The target is tryptophanase from Mycobacterium sp. JS623, possibly just one domain of it.

Target sequence: MGGVNTRSGAHKPTQRPVLPDDTKLAWELADTARNHLSAAETSSVHIAIGLGDQFAAIDLLLTVIAREQVHADADLMATVTAWLDCYRGHDDEPRLRDLLAGVAAGACPARAPDAVRRDDPGLDAATA

Starting minibinder: DEIERLAREIEEALDRGETDYDRMMDLFLRLARALREQGRSVDIVRDRLRDIYRRFQGSPLHYSVAEYIEYFFYLYYGDGRLLAQ

The two are predicted to dock like this:
Amino acid sequence: MGGVNTRSGAHKPTQRPVLPDDTKLAWELADTARNHLSAAETSSVHIAIGLGDQFAAIDLLLTVIAREQVHADADLMATVTAWLDCYRGHDDEPRLRDLLAGVAAGACPARAPDAVRRDDPGLDAATA
Amino acid sequence: DEIERLAREIEEALDRGETDYDRMMDLFLRLARALREQGRSVDIVRDRLRDIYRRFQGSPLHYSVAEYIEYFFYLYYGDGRLLAQ
């Protein structure tokens, strides 16, 4: 008796993960980092989320979480990964992917300081 | 509409160069409270707030305006998420 489910291999590759709600994601990351944000960082996150620049908020929050080696649960990290997968080709995506990897690995070795400084965010370009 | 009136009052005060911190903060917080109490999305005013923020970058009023906007969102999103934590 042959398999009656003969078409099981013909399904479409349309099961992309649903894009996470990036406002909700930003607030979940803010909750995770809340005891590690400076007053200035907190203000920047709140303003970015409020003004609809969730990318800038998430960028800042991941930077803080990686810098401070904050524990973030696996479900949250999976959501960040899914969010970031929607930004393939974005100029900042590779850097954010590296930050995310550092969060996942942050407890093992003493974190190597990659010439990171506490400079203004405009270091990489004239920002608008 | 109370939300539209408050948003216009904020814009007109800033256009006149209003520098009274307490007056401006009161206007921004009343706008946030009205949106929250009516259950309306901040999307209604987000572009206007973004325009205000951009207008005042590089201004002597920049830090005051940033603070008004931060406290607006702090009140709108329910301070319990960030204040109580």
């Amino acid at each position: 008796m042959g398999g009656v489910n003969t078409r099981s291999g013909a399904h479409k590759p349309t099961q992309r993960p649903v894009l996470p709600d990036d406002t909700k994601l930003a607030w979940e990351l803010a909750d995770t980092a809340r005891n590690h944000l400076s007053a200035a960082e907190t203000s920047s996150v709140h303003i970015a989320i409020g003004l609809g620049d969730q990318f800038a908020a998430i960028d800042l929050l991941l930077t803080v979480i990686a810098r401070e080696q904050v524990h973030a649960d696996a479900d949250l990290m999976a959501t960040v990964t899914a969010w970031l997968d929607c930004y393939r080709g974005h100029d900042d995506e590779p850097r954010l992917r590296d930050l995310l990897a550092g969060v996942a690995a942050g407890a093992c070795p003493a974190r190597a300081p990659d010439a990171v400084r506490r400079d203004d965010p405009g270091l990489d370009a004239a920002t608008a | 509409d109370e939300i539209e009136r408050l948003a216009r009052e904020i814009e007109e005060a800033l256009d006149r160069g209003e520098t009274d911190y307490d007056r401006m903060m009161d206007l921004f917080l009343r706008l946030a409270r009205a949106l929250r109490e009516q259950g309306r999305s901040v999307d209604i005013v987000r572009d206007r707030l973004r325009d205000i923020y951009r207008r005042f970058q590089g201004s002597p009023l920049h830090y005051s305006v940033a603070e008004y906007i931060e406290y607006f969102f702090y009140l709108y999103y329910g301070d319990g998420r960030l204040l109580a934590q």

Every structure and binding effect described here was predicted by computation, not measured.

Round 1 swapped the binder's leucine 82 to lysine, in a loop near the C-terminus. The starting design had no reliable docked position, so Leu82 had no identifiable partner. The swap left the binder about as sticky toward the target as before, by prediction. The variant did not dock convincingly either, and the starting design remained the current lead.

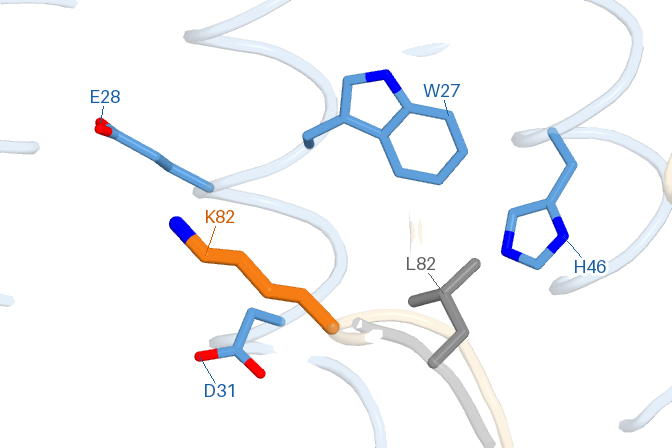
Leucine 82 to lysine, with the old side chain gray, the new one orange, and target residues Trp27, Glu28, Asp31 and His46 blue. The close-ups each come from a single predicted structure, whose polar contacts are dashed; the discussion ignores those that don't recur across predictions.

Round 2 tried glutamate 70 to asparagine in helix 4, again with no known contacts for the old residue. Binding dropped, per the model, and the swap was discarded. The side chain had become shorter and neutral, but with neither design reliably placed, no contact could explain the drop.

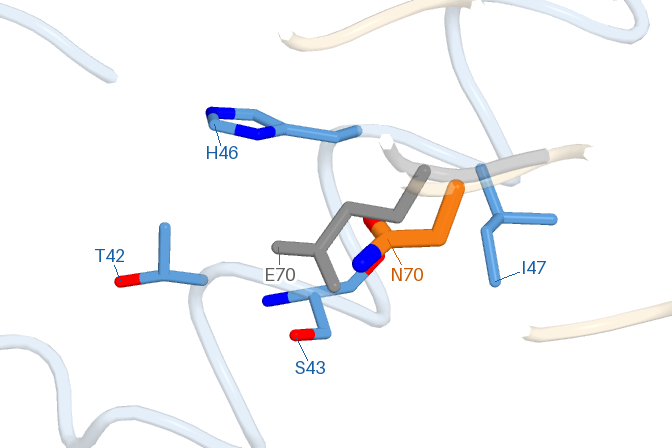
Glutamate 70 to asparagine, with target Thr42, Ser43, His46 and Ile47.

Round 3 changed tyrosine 77 to isoleucine, further along helix 4, where partners were equally uncertain. Set against the target, the variant showed no real change in predicted affinity. Trading the ring for a branched aliphatic group did not settle the docking, and Tyr77 stayed.

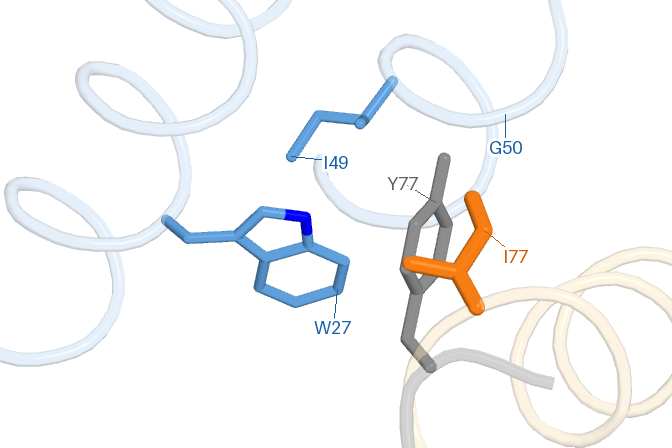
Tyrosine 77 to isoleucine, with target Trp27, Ile49 and Gly50.

Round 4 took leucine 83, another loop residue without an assignable contact, to tyrosine. Judged against the current lead, this variant's predicted hold was firmer, and it took over. The binder now had a credible pose, with Tyr83 resting against the target's Trp27 and His46. A flat ring probably suited those two aromatic side chains better than leucine had.

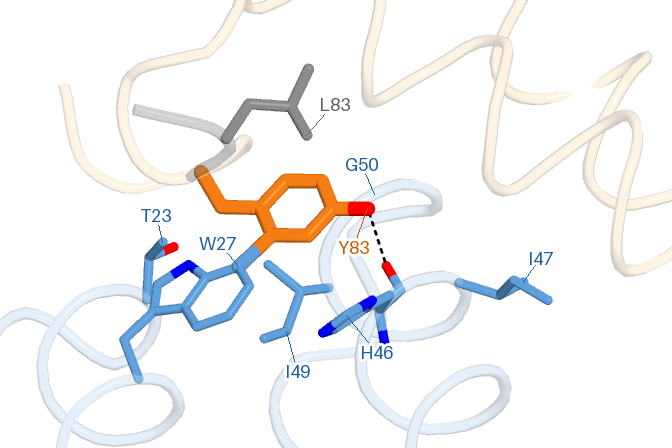
Leucine 83 to tyrosine, with target residues including Trp27 and His46.

Round 5 combined arginine 50 to glutamine, tyrosine 83 to valine and glutamine 85 to isoleucine. Arg50, in helix 3, had hydrogen-bonded to the backbone of the target's Leu51. Tyr83 had lain against target Trp27 and His46, and Gln85 had grazed target Asp21. The trio rendered the binder far less sticky in the model and was rejected. The docking became unreliable again. Losing either the arginine's reach or the tyrosine's ring could have done it, but the swaps could not be separated.

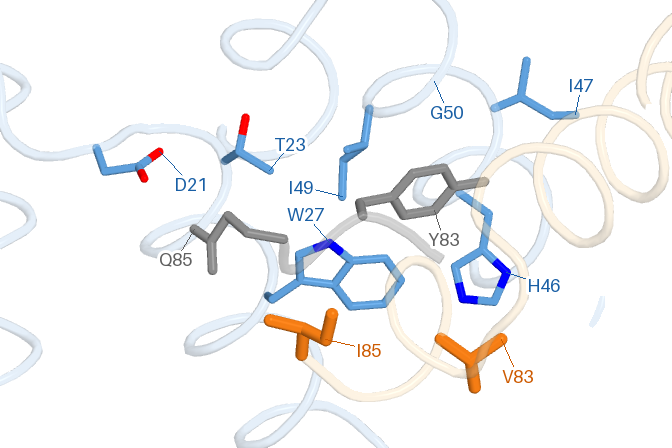
Tyrosine 83 to valine and glutamine 85 to isoleucine, with target residues including Asp21, Trp27 and His46.

Round 6 tried glutamate 70 to tyrosine. In the current lead, Glu70 hydrogen-bonded to the target's Ser43 and His46 and leaned on both, as well as on Ile47. Modelled binding fell, so the swap was not kept. Tyr70 still touched His46 and Ile47, but both hydrogen bonds and the Ser43 contact were gone. A bulky ring apparently made a poor substitute for a polar group at this spot.

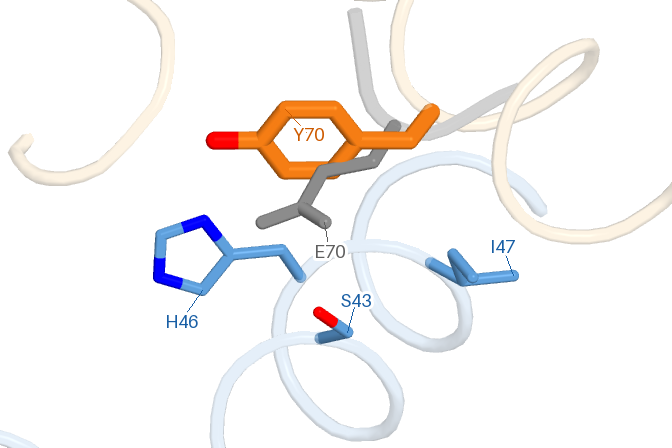
Glutamate 70 to tyrosine, with target Ser43, His46 and Ile47.

Round 7 swapped leucine 82, which now sat against the target's Trp27, to glutamate. The result was a loss in computed affinity, and Leu82 stayed. The variant had no dependable pose, plausibly because a carboxylate covers an indole ring poorly. Lysine had made no difference here, but that was in a design that had not docked to begin with.

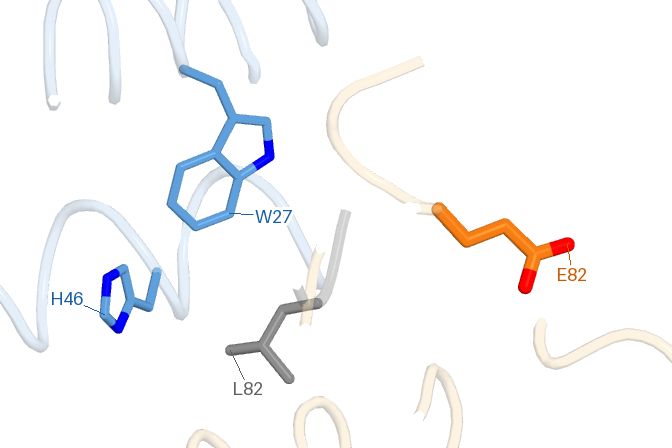
Leucine 82 to glutamate, with target Trp27 and His46.

Round 8 made three swaps: arginine 50 to lysine, alanine 66 to leucine and phenylalanine 73 to tyrosine. Arg50 had bonded to the target's Leu51 backbone. In helix 4, Ala66 had just brushed target Ile47, while Phe73 had covered target Gly50 and Leu51. Next to the current lead, the predicted hold was much looser, and the set was dropped. No clear pose survived. Lysine kept the charge but not arginine's hydrogen-bonding geometry, and the other two swaps added bulk near the target, so any of them might have been responsible.

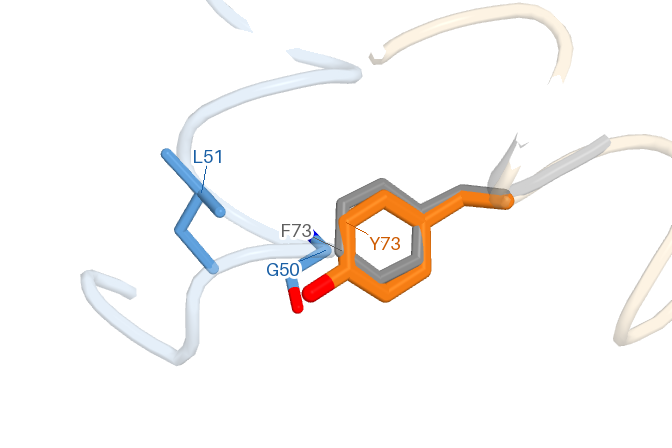
Phenylalanine 73 to tyrosine, with target Gly50 and Leu51.

Round 9 changed glutamate 70 to serine, replacing the side chain that bonded to target Ser43 and His46 and touched Ile47. This made the binder far stickier by prediction, and the variant became the current lead. Ser70 nestled against Ser43 and His46 and kept a hydrogen bond to His46. The pose shifted, bringing binder Tyr74 onto target His46 and binder Tyr77 onto target Trp27, while binder Tyr53 left target Leu51. Serine's small size likely let helix 4 seat better without giving up a polar partner for the histidine. Removing the charge seemed insufficient, since tyrosine and, in the undocked start, asparagine had both done worse than glutamate.

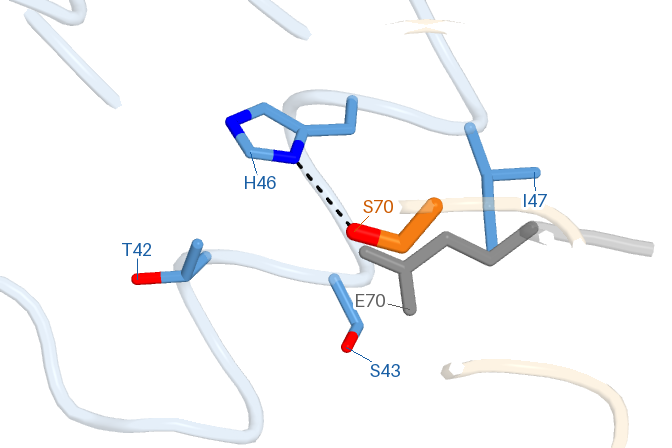
Glutamate 70 to serine, with target Thr42, Ser43, His46 and Ile47.

Round 10 tried isoleucine 69 to valine, at a helix 4 position in contact with the target's Ile47. Binding held about steady, per the model, and the current lead stood. Val69 still reached Ile47, and a shift in pose put binder Ser70 against Ile47 and binder Tyr83 against target Lys24. The smaller hydrophobic residue seemed adequate, though the added contacts brought no net benefit.

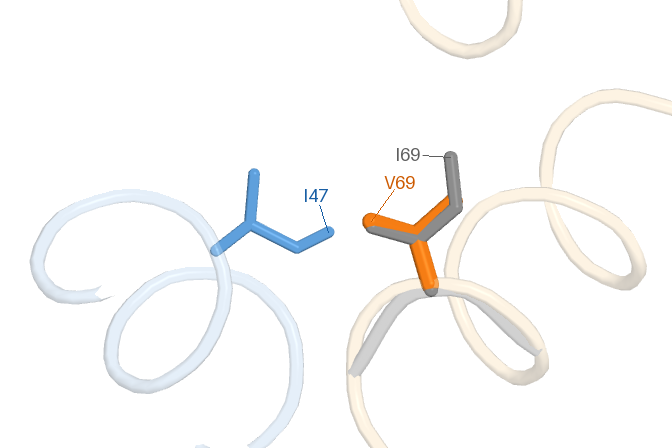
Isoleucine 69 to valine, with target Ile47.

Round 11 combined arginine 46 to methionine, phenylalanine 73 to glycine and tyrosine 83 to alanine. The binder's Arg46, in helix 3, had hydrogen-bonded to the target's Gly50 backbone and pressed on Leu51. Phe73 had covered the same two residues, while Tyr83 no longer had a lasting contact. The variant showed a large loss in predicted affinity and was set aside. It no longer docked reliably. The first two swaps were the likelier causes, since methionine cannot donate that hydrogen bond, and glycine both removes the ring and tends to weaken a helix.

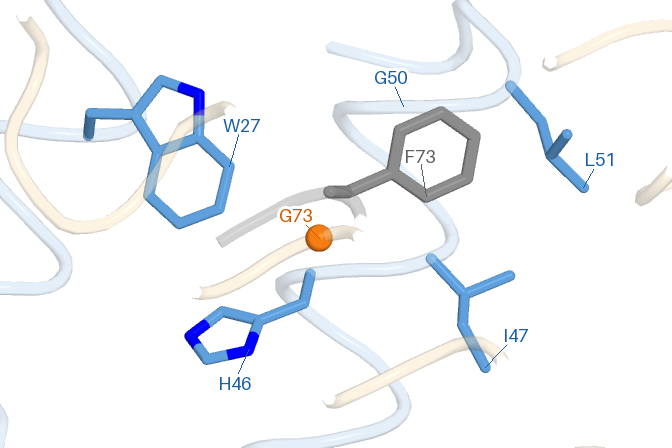
Phenylalanine 73 to glycine, with target residues including Gly50 and Leu51.

Round 12 brought together isoleucine 69 to leucine, glycine 78 to histidine and alanine 84 to proline. Ile69 had touched the target's Ile47, whereas Gly78 in helix 4 and Ala84 in the loop had no consistent partners. Compared with the current lead, the modelled hold was firmer, and all three were carried forward. Leu69 stayed on Ile47, His78 reached target Trp27, and Pro84 made no regular contact. As the pose adjusted, the backbone of binder Ser70 gained a hydrogen bond to target His46, and Phe73 extended onto Ile47. The new ring contact, a steadier helix or a stiffer loop could each have helped, but none was tested alone.

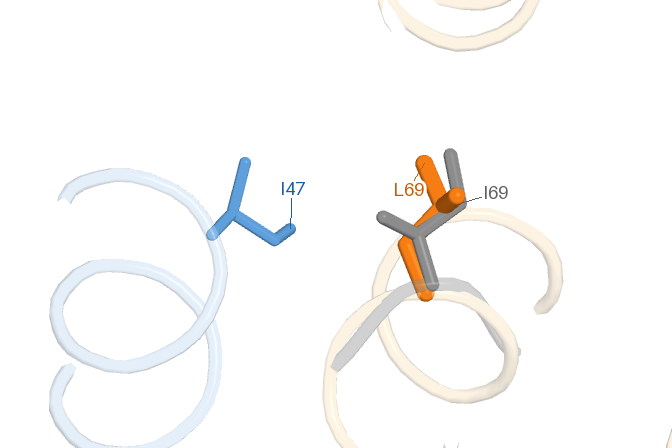
Isoleucine 69 to leucine, with target Ile47.

Round 13 swapped arginine 16 to alanine, glutamine 57 to arginine and tyrosine 77 to alanine. The first two, in helices 1 and 3, had not engaged the target in any steady way, while Tyr77 had rested on its Thr23 and Trp27. The swaps left the binder neither more nor less sticky in the prediction and were not adopted. Ala16 and Arg57 also lacked steady contacts. Ala77 kept Trp27 but lost Thr23, and binder Phe73 picked up target His46, perhaps compensating.

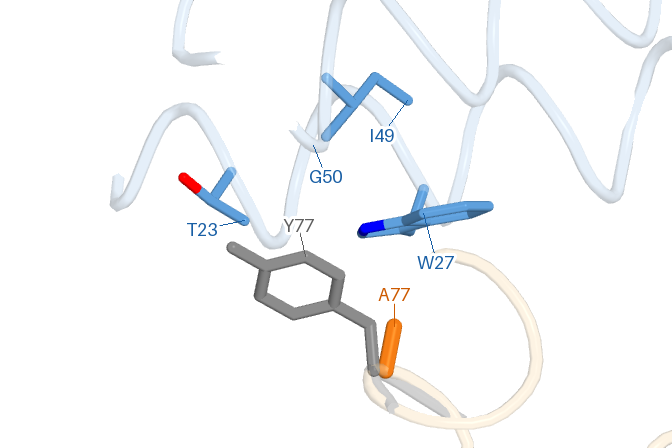
Tyrosine 77 to alanine, with target Thr23, Trp27, Ile49 and Gly50.

Round 14 tried tyrosine 77 to alanine alone, removing the same ring from target Thr23 and Trp27. Computed binding was essentially unchanged, and the current lead kept its tyrosine. Ala77 again touched Trp27, and binder His78 gained a hydrogen bond to target Asp31. The ring at 77 appeared dispensable, possibly because its neighbors could make up for it.

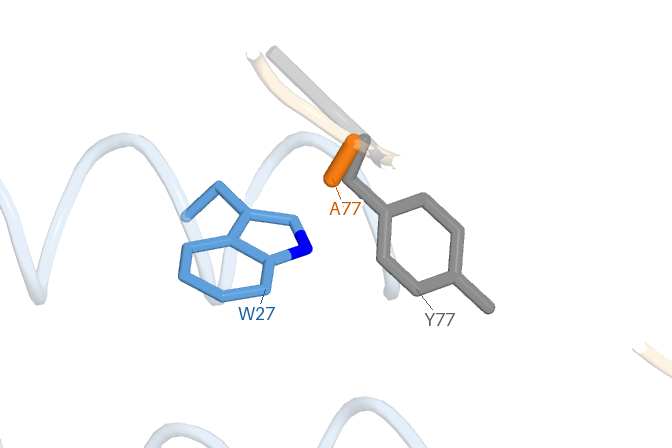
Tyrosine 77 to alanine, with target Trp27.

Round 15 combined alanine 66 to leucine, phenylalanine 73 to tyrosine and tyrosine 77 to phenylalanine. Ala66 had skimmed the target's Ser43 and Ile47, Phe73 had spanned its Ile47, Gly50 and Leu51, and Tyr77 had met its Thr23 and Trp27. Predicted affinity took a large loss, and the variant was discarded. It had no trustworthy pose. Because position 77 had tolerated even alanine, suspicion fell on the pair shared with round 8. Leu66 may have crowded the interface, or the Tyr73 hydroxyl may have been forced into a nonpolar patch.

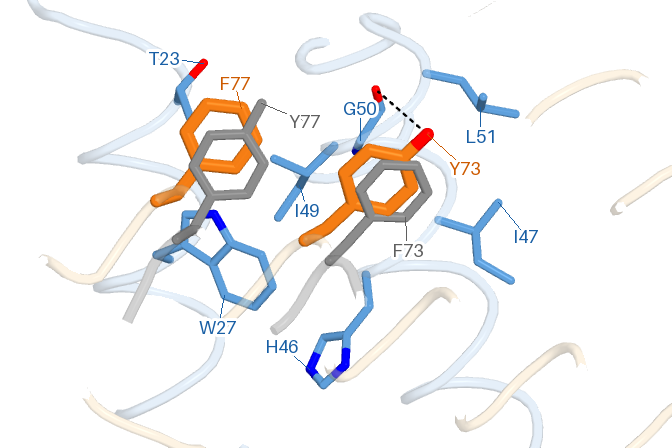
Phenylalanine 73 to tyrosine and tyrosine 77 to phenylalanine, with target residues including Trp27, Ile47, Gly50 and Leu51.

Round 16 changed tyrosine 53 to isoleucine, phenylalanine 73 to methionine and tyrosine 77 to methionine. Tyr53, in helix 3, had leaned on the target's Ile47, Phe73 on its Ile47, Gly50 and Leu51, and Tyr77 on its Thr23 and Trp27. Against the current lead, the predicted hold was far looser, so nothing was kept. The docking again became uncertain. All three replacements were hydrophobic, which suggested that ring shape mattered at 53, 73 or both.

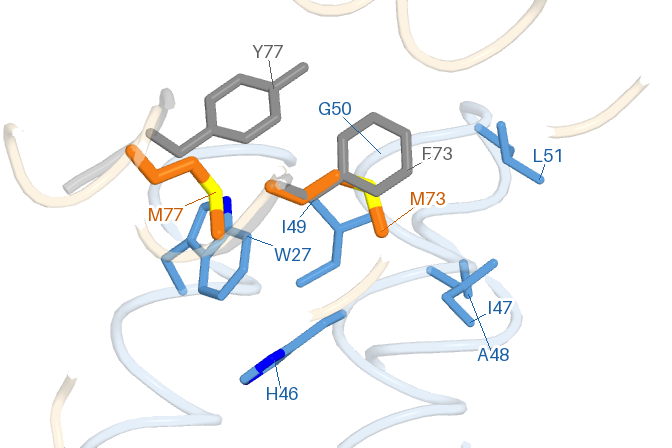
Phenylalanine 73 and tyrosine 77 to methionine, with target residues including Trp27, Ile47, Gly50 and Leu51.

Round 17 swapped histidine 78, which lay against the target's Trp27, to tyrosine. This rendered the binder less sticky in the model, and His78 stayed. Tyr78 still touched Trp27, though the pose moved. The contacts did not explain the loss, but the larger ring may have fitted less comfortably.

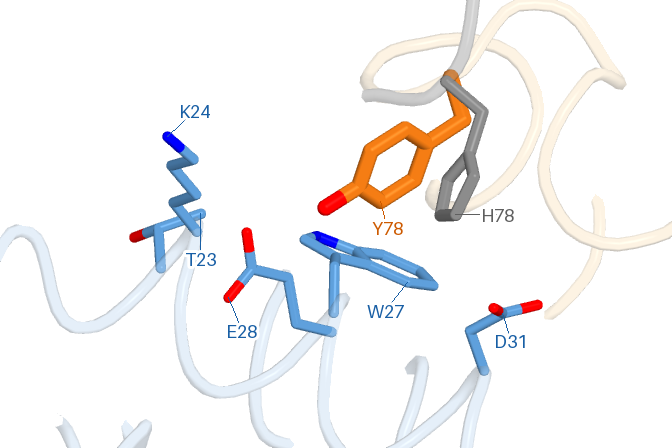
Histidine 78 to tyrosine, with target Thr23, Lys24, Trp27, Glu28 and Asp31.

Round 18 tried arginine 46 to tyrosine, arginine 50 to glutamate and phenylalanine 73 to histidine. The arginines had hydrogen-bonded to the backbone of target Gly50 and Leu51, respectively, and both had flanked Leu51. Phe73 had covered target Ile47, Gly50 and Leu51. Binding dropped sharply, per the model, and the swaps were rejected. No reliable pose remained. Backbone carbonyls need hydrogen-bond donors, which glutamate cannot supply, and histidine put a polar ring on a hydrophobic surface, so several causes were plausible.

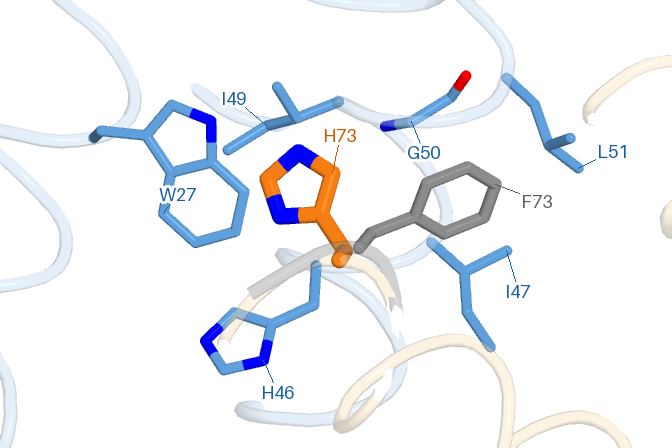
Phenylalanine 73 to histidine, with target residues including Ile47, Gly50 and Leu51.

The best design overall came from round 12, with a confidently modelled interface and far better predicted binding than the start. It carried leucine 83 to tyrosine, glutamate 70 to serine, isoleucine 69 to leucine, glycine 78 to histidine and alanine 84 to proline.

Final sequence: DEIERLAREIEEALDRGETDYDRMMDLFLRLARALREQGRSVDIVRDRLRDIYRRFQGSPLHYSVAEYLSYFFYLYYHDGRLYPQ

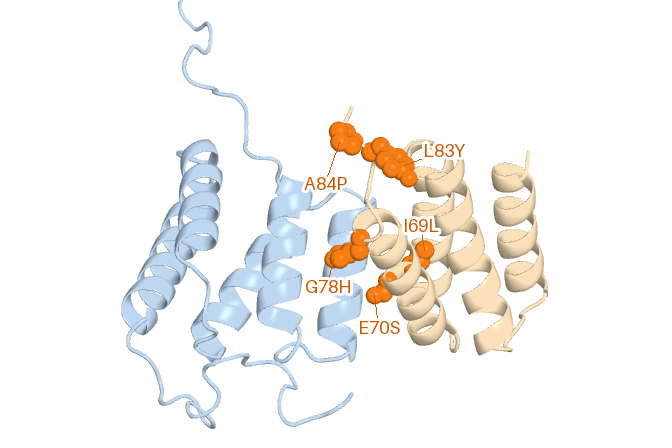
The final complex, with the target pale blue, the binder pale orange and the side chains that differ from the start as orange spheres.

For this target, the predictions favored a small polar residue at binder position 70, where serine hydrogen-bonded to the target's His46. They favored hydrophobic cover for target Ile47, Gly50 and Leu51, supplied by Phe73, Tyr53 and an aliphatic residue at 69, with Arg46 and Arg50 bonding to the backbone there. Every variant that replaced Phe73 or either arginine was predicted to bind far worse, although always alongside other swaps. Binder Tyr74, Tyr77 and His78 surrounded target Trp27, with 77 the demonstrably forgiving position. Tyr83 helped establish a pose but was not a steady contact in the end. The predictions argued against tyrosine or asparagine at 70, tyrosine at 78, glutamate at 82, and pairing Leu66 with Tyr73.